# Reading a nanobody interface, one replacement at a time

The target was the peptidase M1 leukotriene A4 hydrolase/aminopeptidase C-terminal domain-containing protein from Gnathostomata.

Target sequence: PGPDVDLFLLSLCTVTKLLSHVPLQVHFTCLCPQDPLPLTHVKKMQDVYGFNTCMNSEIHFRWLRLCVRSKWEEAVPMALKMATEQGRMKFTRPLFREVFNFEKYREEAVRVFLAHRAAMHPVTSGLVAKDLKVDASQTTSL

Starting nanobody, numbered sequentially along the chain: QVQLVETGGGLVQPGGSLRLSCTASGFTVKNENMTWYRQAPGKQRELVAVIYSRGNRTNYTDSVRGRFTISRDNTKNMVYLQMNSLKPEDTAVYYCNVVYLLSWGQGTQVTVSS

Predicted structure:
Amino acid sequence: PGPDVDLFLLSLCTVTKLLSHVPLQVHFTCLCPQDPLPLTHVKKMQDVYGFNTCMNSEIHFRWLRLCVRSKWEEAVPMALKMATEQGRMKFTRPLFREVFNFEKYREEAVRVFLAHRAAMHPVTSGLVAKDLKVDASQTTSL
Amino acid sequence: QVQLVETGGGLVQPGGSLRLSCTASGFTVKNENMTWYRQAPGKQRELVAVIYSRGNRTNYTDSVRGRFTISRDNTKNMVYLQMNSLKPEDTAVYYCNVVYLLSWGQGTQVTVSS
């Protein structure tokens, strides 16, 4: 992670502090990118920071993971777009997994993966297939 | 507002050809992976073809490979599906889609029968 990711993590704690009155010193200890946030926090972060259109892929990746984990439905299409545009396993695999774990959109994650798996590196495709519980006998070749 | 409108379907004899069109509004097809799906009566929607945003790379489901060609026209913001050597089992409603549109249009009916 670089300084831009550190700035993103700090912005997470800053908005959380504004909504919960947590002291500034606690911001670094509040950095937990794996935990979901209430939708009001996520939407406030979007209003303040505009991460939905962030050009930094490391920040955008972490933002979209957080949004999908927090059940913000508008983030699902954006997560799937990033998962299919980026060729790097470190972005593709977690984004597919986050959408798959969002029960309402589980079938969409599988559909999008099957449509785009042929363009993925074979290692990435194999691991995503495992994460999404795609049986090789149940898929058509693309 | 993102919309995709499918046209070009119709009734055709086995062995015939049709060209389906997908008109996009609200986004630029050049920058997106675009797909065609089809749904026959009583069956689940299935993937037919994809054209990737970079390099115009394409892929097809096995049952249409060699017979169907997906393409796009970036100046008209359209995607096409050229369907040749049509078979009765190609009978379906055809839909185009972009990865971030989670809804479906009306589609266009293709019927292959003698």
């Amino acid at each position: 992670p670089g300084p831009d990711v550190d700035l993103f993590l700090l912005s997470l704690c800053t908005v959380t502090k504004l909504l919960s009155h947590v002291p500034l010193q606690v911001h670094f200890t509040c950095l937990c990118p794996q935990d979901p946030l209430p939708l009001t926090h996520v939407k406030k972060m979007q209003d303040v920071y505009g991460f939905n259109t962030c050009m930094n892929s490391e920040i955008h990746f972490r933002w979209l993971r957080l949004c999908v984990r927090s059940k913000w439905e508008e983030a699902v299409p954006m997560a799937l777009k990033m998962a299919t545009e980026q060729g790097r396993m470190k972005f593709t695999r977690p984004l597919f997994r986050e959408v798959f774990n969002f029960e309402k959109y589980r079938e969409e994650a599988v559909r999008v993966f099957l449509a785009h798996r042929a363009a993925m590196h074979p290692v990435t495709s194999g691991l995503v297939a495992k994460d999404l519980k795609v049986d090789a006998s149940q898929t058509t070749s693309l | 507002q993102v919309q995709l409108v499918e046209t070009g379907g119709g009734l055709v004899q086995p062995g015939g050809s049709l060209r389906l069109s997908c008109t996009a509004s609200g986004f630029t097809v050049k920058n997106e992976n675009m797909t065609w799906y089809r749904q026959a009566p009583g069956k689940q929607r299935e993937l037919v073809a994809v054209i990737y945003s970079r390099g115009n790379r394409t892929n097809y489901t096995d049952s249409v490979r060699g017979r169907f060609t997906i393409s796009r026209d970036n100046t008209k913001n359209m995607v096409y599906l050229q369907m040749n050597s049509l078979k009765p089992e190609d009978t379906a409603v055809y839909y185009c889609n972009v990865v971030y549109l989670l809804s479906w249009g009306q589609g266009t009916q293709v019927t292959v029968s003698s």

All structures and binding effects described here came from computation, and none was measured.

## The CDR3 loop

The first step changed the binder's leucine 102 to histidine. The leucine had rested against the target's Pro77, Tyr105 and Glu108. The predicted effect on binding was strongly detrimental, and the starting design remained the current lead. The variant could not be placed reliably on the target, perhaps because a flat, polar ring was a poor substitute for a branched hydrocarbon.

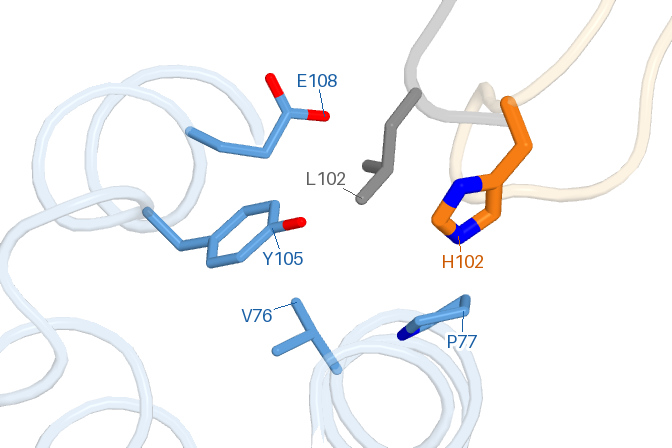
Leucine 102 to histidine, with the old side chain gray, the new one orange, and target Val76, Pro77, Tyr105 and Glu108 blue. Dashes in these pictures mark polar contacts in a single prediction; the description keeps to bonds found in a majority of the models.

Next came tyrosine 100 to tryptophan, where the binder's tyrosine had lain against target Pro77 and Lys81. With this replacement, predicted affinity rose sharply, and the variant became the current lead. Trp100 kept both partners and added target Leu80, so its larger ring system probably covered more nonpolar surface. Elsewhere, the backbone of binder Leu101 gained a hydrogen bond to target Arg111 while binder Asn97 lost its own. Binder Asn33 and Val99 also lost close packing with target His116 and Leu80, respectively.

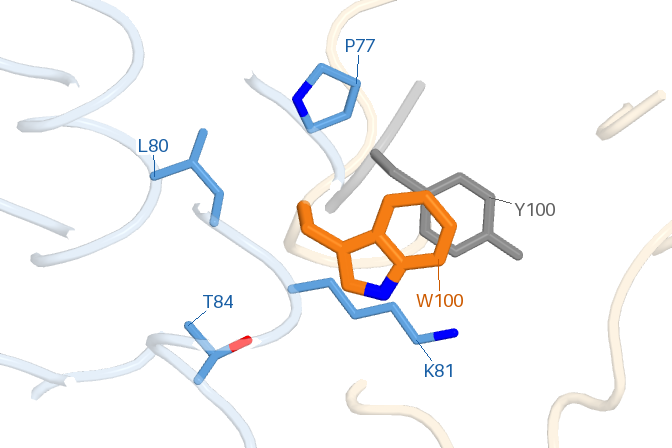
Tyrosine 100 to tryptophan, beside target Pro77, Leu80, Lys81 and Thr84.

## CDR2 and the target's Ala115 to Ala119

The following step changed the binder's tyrosine 52 to valine. The tyrosine had hydrogen-bonded to the backbone of target Ala115 and leaned on Ala119. In the model, this replacement disfavored binding and was dropped. Val52 still met target Ala119, and binder Val99 gained contact with target His116, but the hydrogen bond was gone, which was the likely cost.

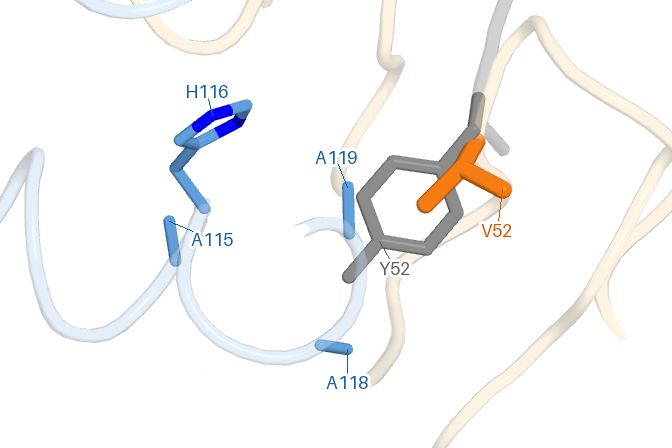
Tyrosine 52 to valine, with target Ala115, His116, Ala118 and Ala119.

Farther along the loop, arginine 57 was changed to methionine. The arginine had only grazed target Ala118 and Ala119. Computed affinity turned out much lower, so Arg57 stayed. Methionine sat more closely against both alanines, and binder Tyr52 gained contact with target His116, so the contacts did not explain the result. Arginine's charge or capacity for hydrogen bonding may have mattered more than packing.

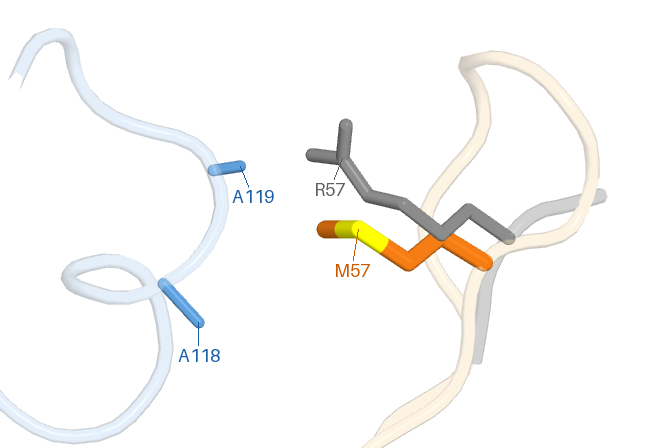
Arginine 57 to methionine, near target Ala118 and Ala119.

## CDR3 against the target's helices

The binder's tryptophan 100, which covered target Pro77, Leu80 and Lys81, was then changed to asparagine. This was a large predicted loss for binding, and the current lead stood. No dependable bound arrangement emerged. A small, polar amide presumably could not supply the broad surface of the indole ring.

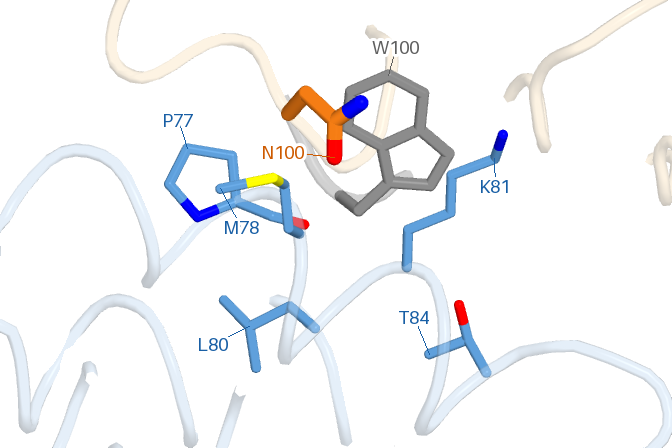
Tryptophan 100 to asparagine, with target Pro77, Met78, Leu80, Lys81 and Thr84.

Next door, valine 99 to serine altered a binder residue that touched target Thr84. The modelled effect on binding was detrimental, and valine was kept. Ser99 hydrogen-bonded to target Thr84 and contacted both it and His116, while binder Asn33 regained packing with that histidine. A hydroxyl must give up water to enter an interface, and the new bond may not have repaid that cost.

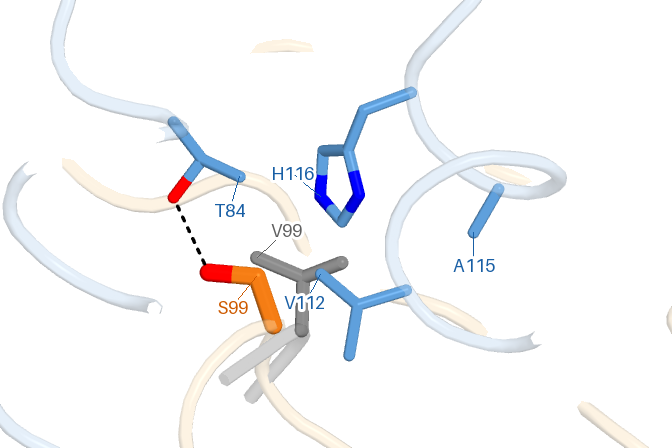
Valine 99 to serine, among target Thr84, Val112, Ala115 and His116.

The next replacement was leucine 102 to aspartate. In the current lead, this leucine nestled among target Val76, Pro77, Tyr105 and Glu108. With aspartate, expected affinity fell steeply, and the variant was discarded. Its placement was too uncertain to read contacts from, but a negative charge would plausibly be unwelcome among nonpolar groups and beside a glutamate.

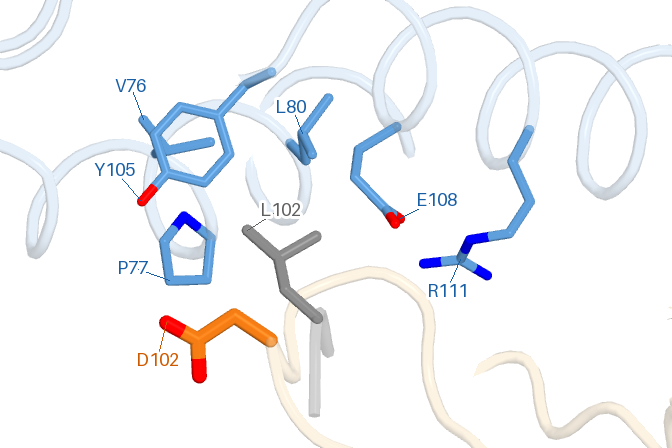
Leucine 102 to aspartate, laid onto the earlier design's pose, with target Val76, Pro77, Tyr105 and Glu108.

## CDR1 and CDR2 near the target's Ala115 and Leu142

The binder's tyrosine 52, still bonded to the backbone of target Ala115 and touching Ala119, was changed to phenylalanine. This replacement was predicted to disfavor binding and was not retained. The ring met target His116, Ala118 and Ala119 but made no hydrogen bond, and binder Leu47 and Asn59 lost their packing with target Leu142. Phenylalanine and valine both lacked the hydroxyl, which suggested that this group mattered.

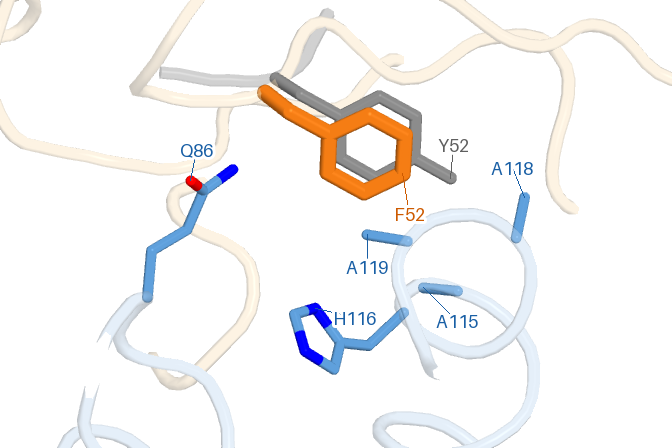
Tyrosine 52 to phenylalanine, with target Gln86, Ala115, His116, Ala118 and Ala119.

In CDR1, threonine 35 to aspartate replaced a residue that just brushed target Ala115. Predicted affinity came out lower, and threonine stayed. Asp35 made similarly faint contact, while binder Val99 reached target Val112 and binder Tyr52 lost its bond to the target's Ala115 backbone. That lost bond, or the cost of partly burying a charge, could account for the decline.

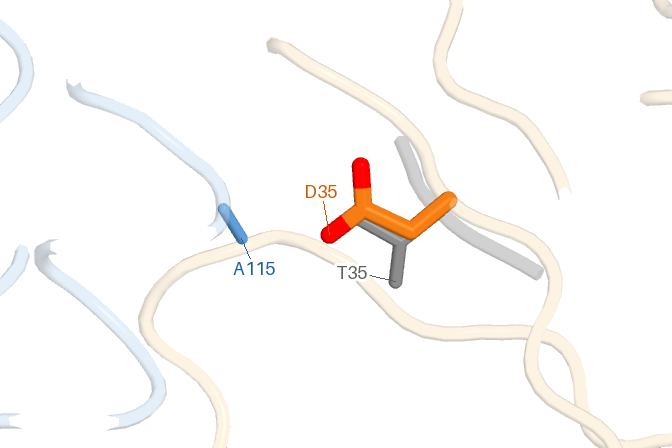
Threonine 35 to aspartate, next to target Ala115.

Then the binder's asparagine 59, which lay against target Leu142, was changed to aspartate. This was a computed loss for binding, leaving the current lead in place. Asp59 only skimmed target Ala118 and Leu142. The two side chains are similar in shape, so the likely trouble was a charge facing nonpolar neighbors.

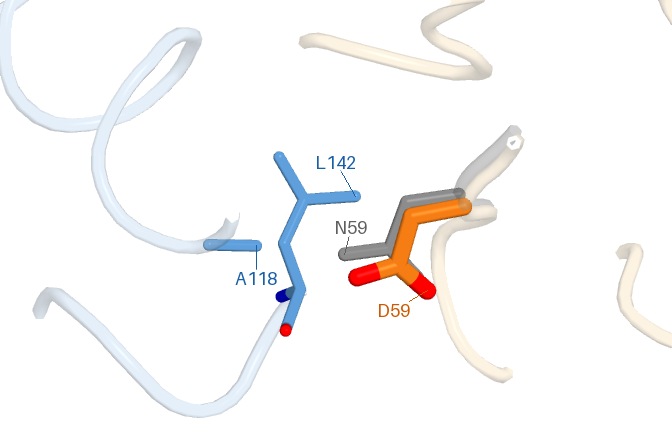
Asparagine 59 to aspartate, with target Ala118 and Leu142.

## CDR3 positions 101 and 102

Another step changed leucine 102 to tyrosine, at the binder's contact with target Val76, Pro77, Tyr105 and Glu108. The predicted effect was severely detrimental, and leucine was retained. The model offered no trustworthy placement. Taken with histidine and aspartate, this suggested a site suited to a moderately sized aliphatic group, with little tolerance for rings or polarity.

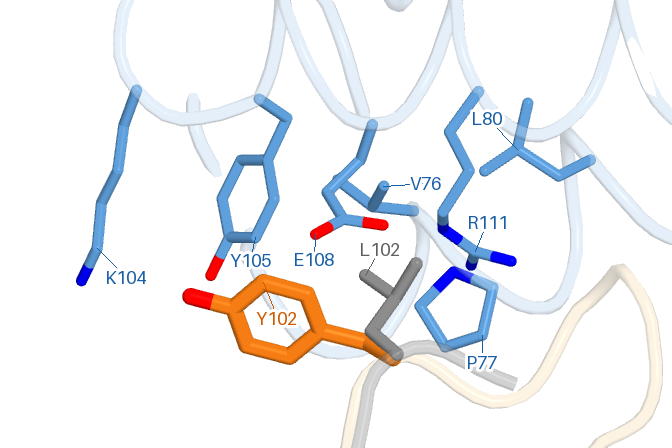
Leucine 102 to tyrosine, laid onto the earlier design's pose, with target Val76, Pro77, Tyr105 and Glu108.

The binder's leucine 101 was next changed to asparagine. Its contact had been a hydrogen bond from its backbone to target Arg111. With asparagine, modelled affinity rose, and this design, carrying Trp100 and Asn101, became the current lead. The same backbone bond persisted, so the contacts gave no explanation. Removing an exposed hydrophobic side chain, or easing the loop's conformation, may have helped.

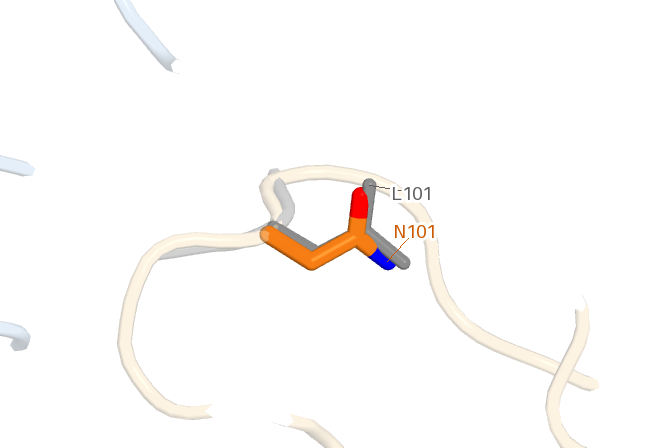
Leucine 101 to asparagine, with no target residue close enough to draw.

Asparagine 101 to glycine followed, at the same backbone link to target Arg111. This replacement had a roughly neutral influence on predicted binding, and Asn101 stayed. The bond survived, and binder Val99 gained contact with target His116. Because glycine did about as well, the earlier gain probably did not require the amide itself. Both residues adopt turn conformations more readily than leucine does.

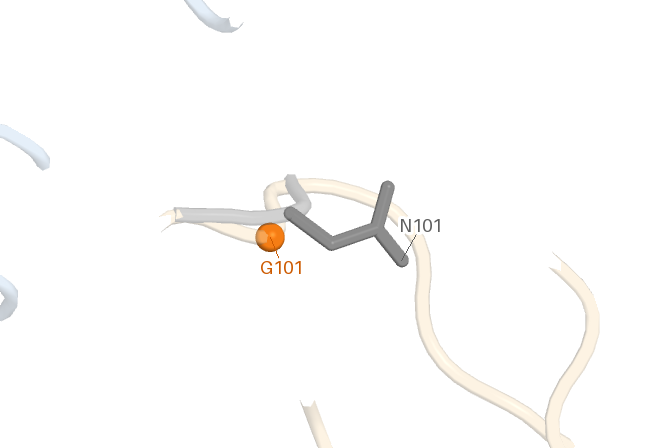
Asparagine 101 to glycine, with no target residue near enough to show.

## CDR1 and CDR2 beside the target's Thr84 to Gln86

The binder's serine 53, in marginal contact with target Gln86, was changed to aspartate. Computed affinity turned out essentially unchanged, and the replacement was not carried forward. Asp53 lightly brushed target Thr84 and Gln86, while binder Asn33 lost its hydrogen bond to target His116. Position 53 seemed peripheral enough to tolerate a charge.

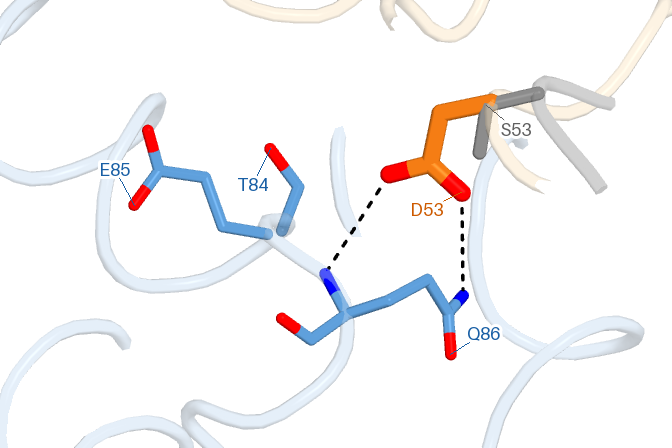
Serine 53 to aspartate, near target Thr84, Glu85 and Gln86.

Asparagine 33 to arginine came next. In the current lead, this binder asparagine hydrogen-bonded to target His116. The replacement was a large predicted loss and was set aside. Arg33 nevertheless pressed against target Thr84 and His116, bonding to the threonine's backbone and to the histidine. Binder Glu32, however, now lay close to target Glu85. Repulsion between these acids, or the strain of fitting a long side chain, may have outweighed the added contacts.

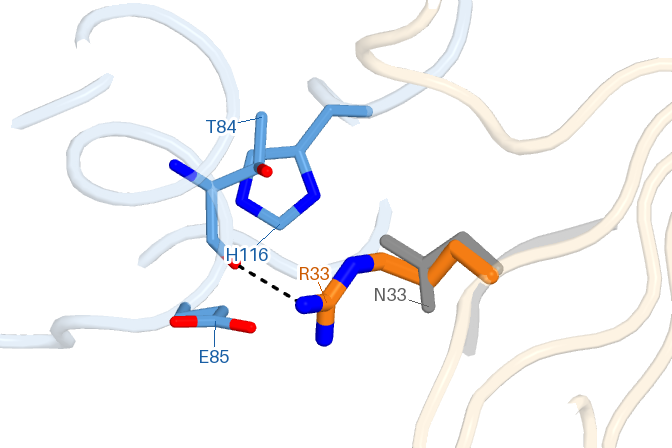
Asparagine 33 to arginine, with target Thr84, Glu85 and His116.

The binder's arginine 54, resting against target Gln86, was then changed to valine. The modelled effect on binding was about neutral, and arginine remained. Valine kept the same contact, implying that neither length nor positive charge counted for much here.

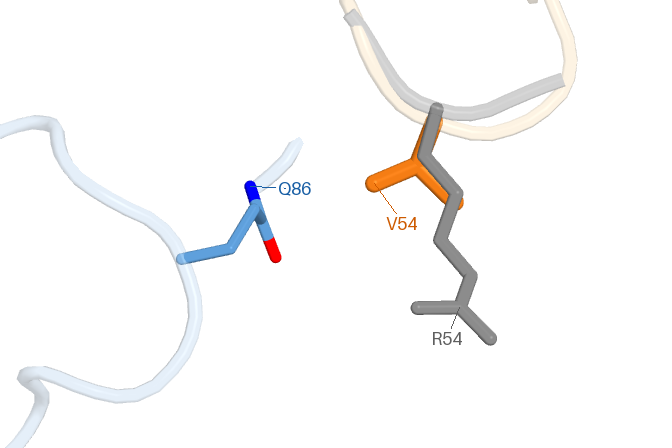
Arginine 54 to valine, beside target Gln86.

## Around the target's Lys81 and Ala115

The next step changed tryptophan 100 to phenylalanine. In the current lead, the tryptophan lay across target Leu80 and Lys81. With phenylalanine, predicted affinity fell sharply, so Trp100 was kept. Phe100 touched target Pro77 and Lys81 but missed Leu80, and the hydrogen bond to target Arg111 passed from the binder's Asn101 backbone to its Asn97. Binder Glu32 formed a salt bridge with target Lys81, and binder Asn33 settled against target His116. This resembled the starting arrangement with tyrosine, suggesting that a single ring could not seat the loop as tryptophan did.

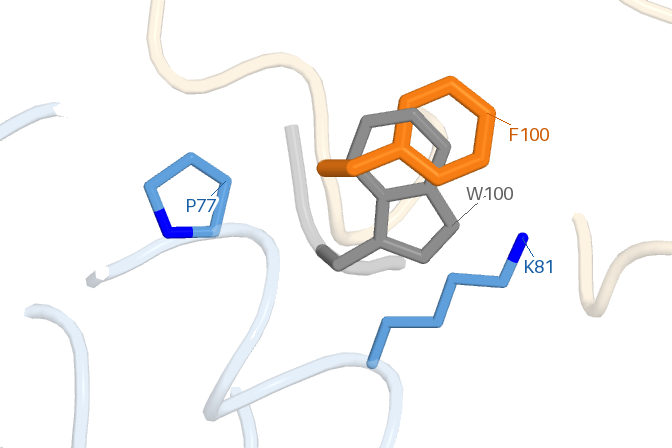
Tryptophan 100 to phenylalanine, with the old binder laid onto the new pose beside target Pro77 and Lys81.

The binder's threonine 35, still scarcely in contact with target Ala115, was changed to isoleucine. In the prediction this disfavored binding, and the current lead stood. Ile35 made equally slight contact, leaving the cause unclear. Since aspartate had also done worse, a small, uncharged polar residue may suit this position.

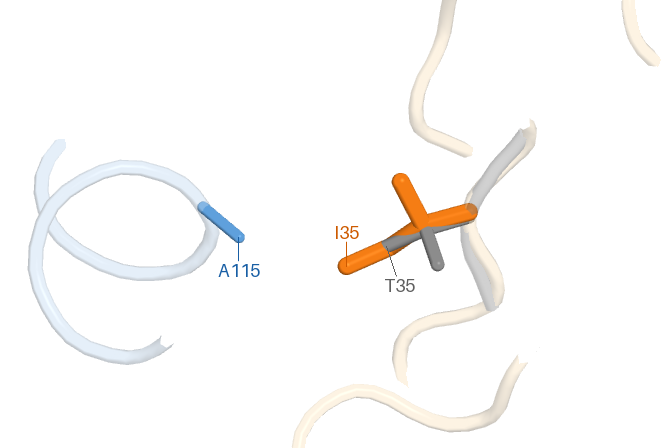
Threonine 35 to isoleucine, next to target Ala115.

## The interface as a whole

The best design combined tyrosine 100 to tryptophan with leucine 101 to asparagine. It was predicted to bind far better than the starting nanobody, and its interface was modelled with confidence.

Final sequence: QVQLVETGGGLVQPGGSLRLSCTASGFTVKNENMTWYRQAPGKQRELVAVIYSRGNRTNYTDSVRGRFTISRDNTKNMVYLQMNSLKPEDTAVYYCNVVWNLSWGQGTQVTVSS

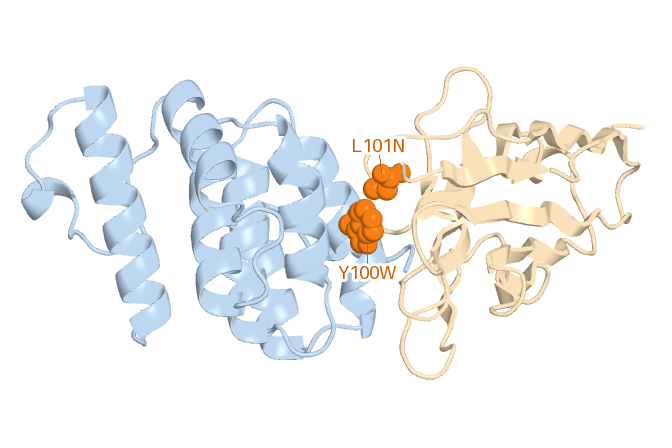
The final complex, with the target pale blue, the binder pale orange, and side chains that differ from the start as orange spheres.

The predictions favored a CDR3 that presented two particular hydrophobic shapes: broad Trp100 against target Leu80 and Lys81, and aliphatic Leu102 among target Val76, Pro77, Tyr105 and Glu108. Beside them, nonpolar Val99 was preferred to serine. Position 101 reached target Arg111 through its backbone and did better as asparagine or glycine than as leucine. In the binder's framework, Tyr37 and Trp104 also met target Arg111, and Leu47 met target Ala115 and Leu142, although none of these was varied.

In the binder's other loops, the predictions favored neutral polar residues at 33, 35 and 59, tyrosine at 52 and arginine at 57. In the final model, Arg57 hydrogen-bonded to the backbone of target Ala118. Binder Tyr52 lay against target Ala118 and Ala119 without its earlier hydrogen bond, so the hydroxyl's role remained tentative. Binder positions 53 and 54 each tolerated the replacement tried.

The changes to avoid, on these predictions, were shrinking position 100, putting a ring or charge at 102, placing arginine at 33 or methionine at 57, and introducing an acid at 35 or 59. Added contacts alone were a poor guide, since several variants gained them and were still predicted to bind less well.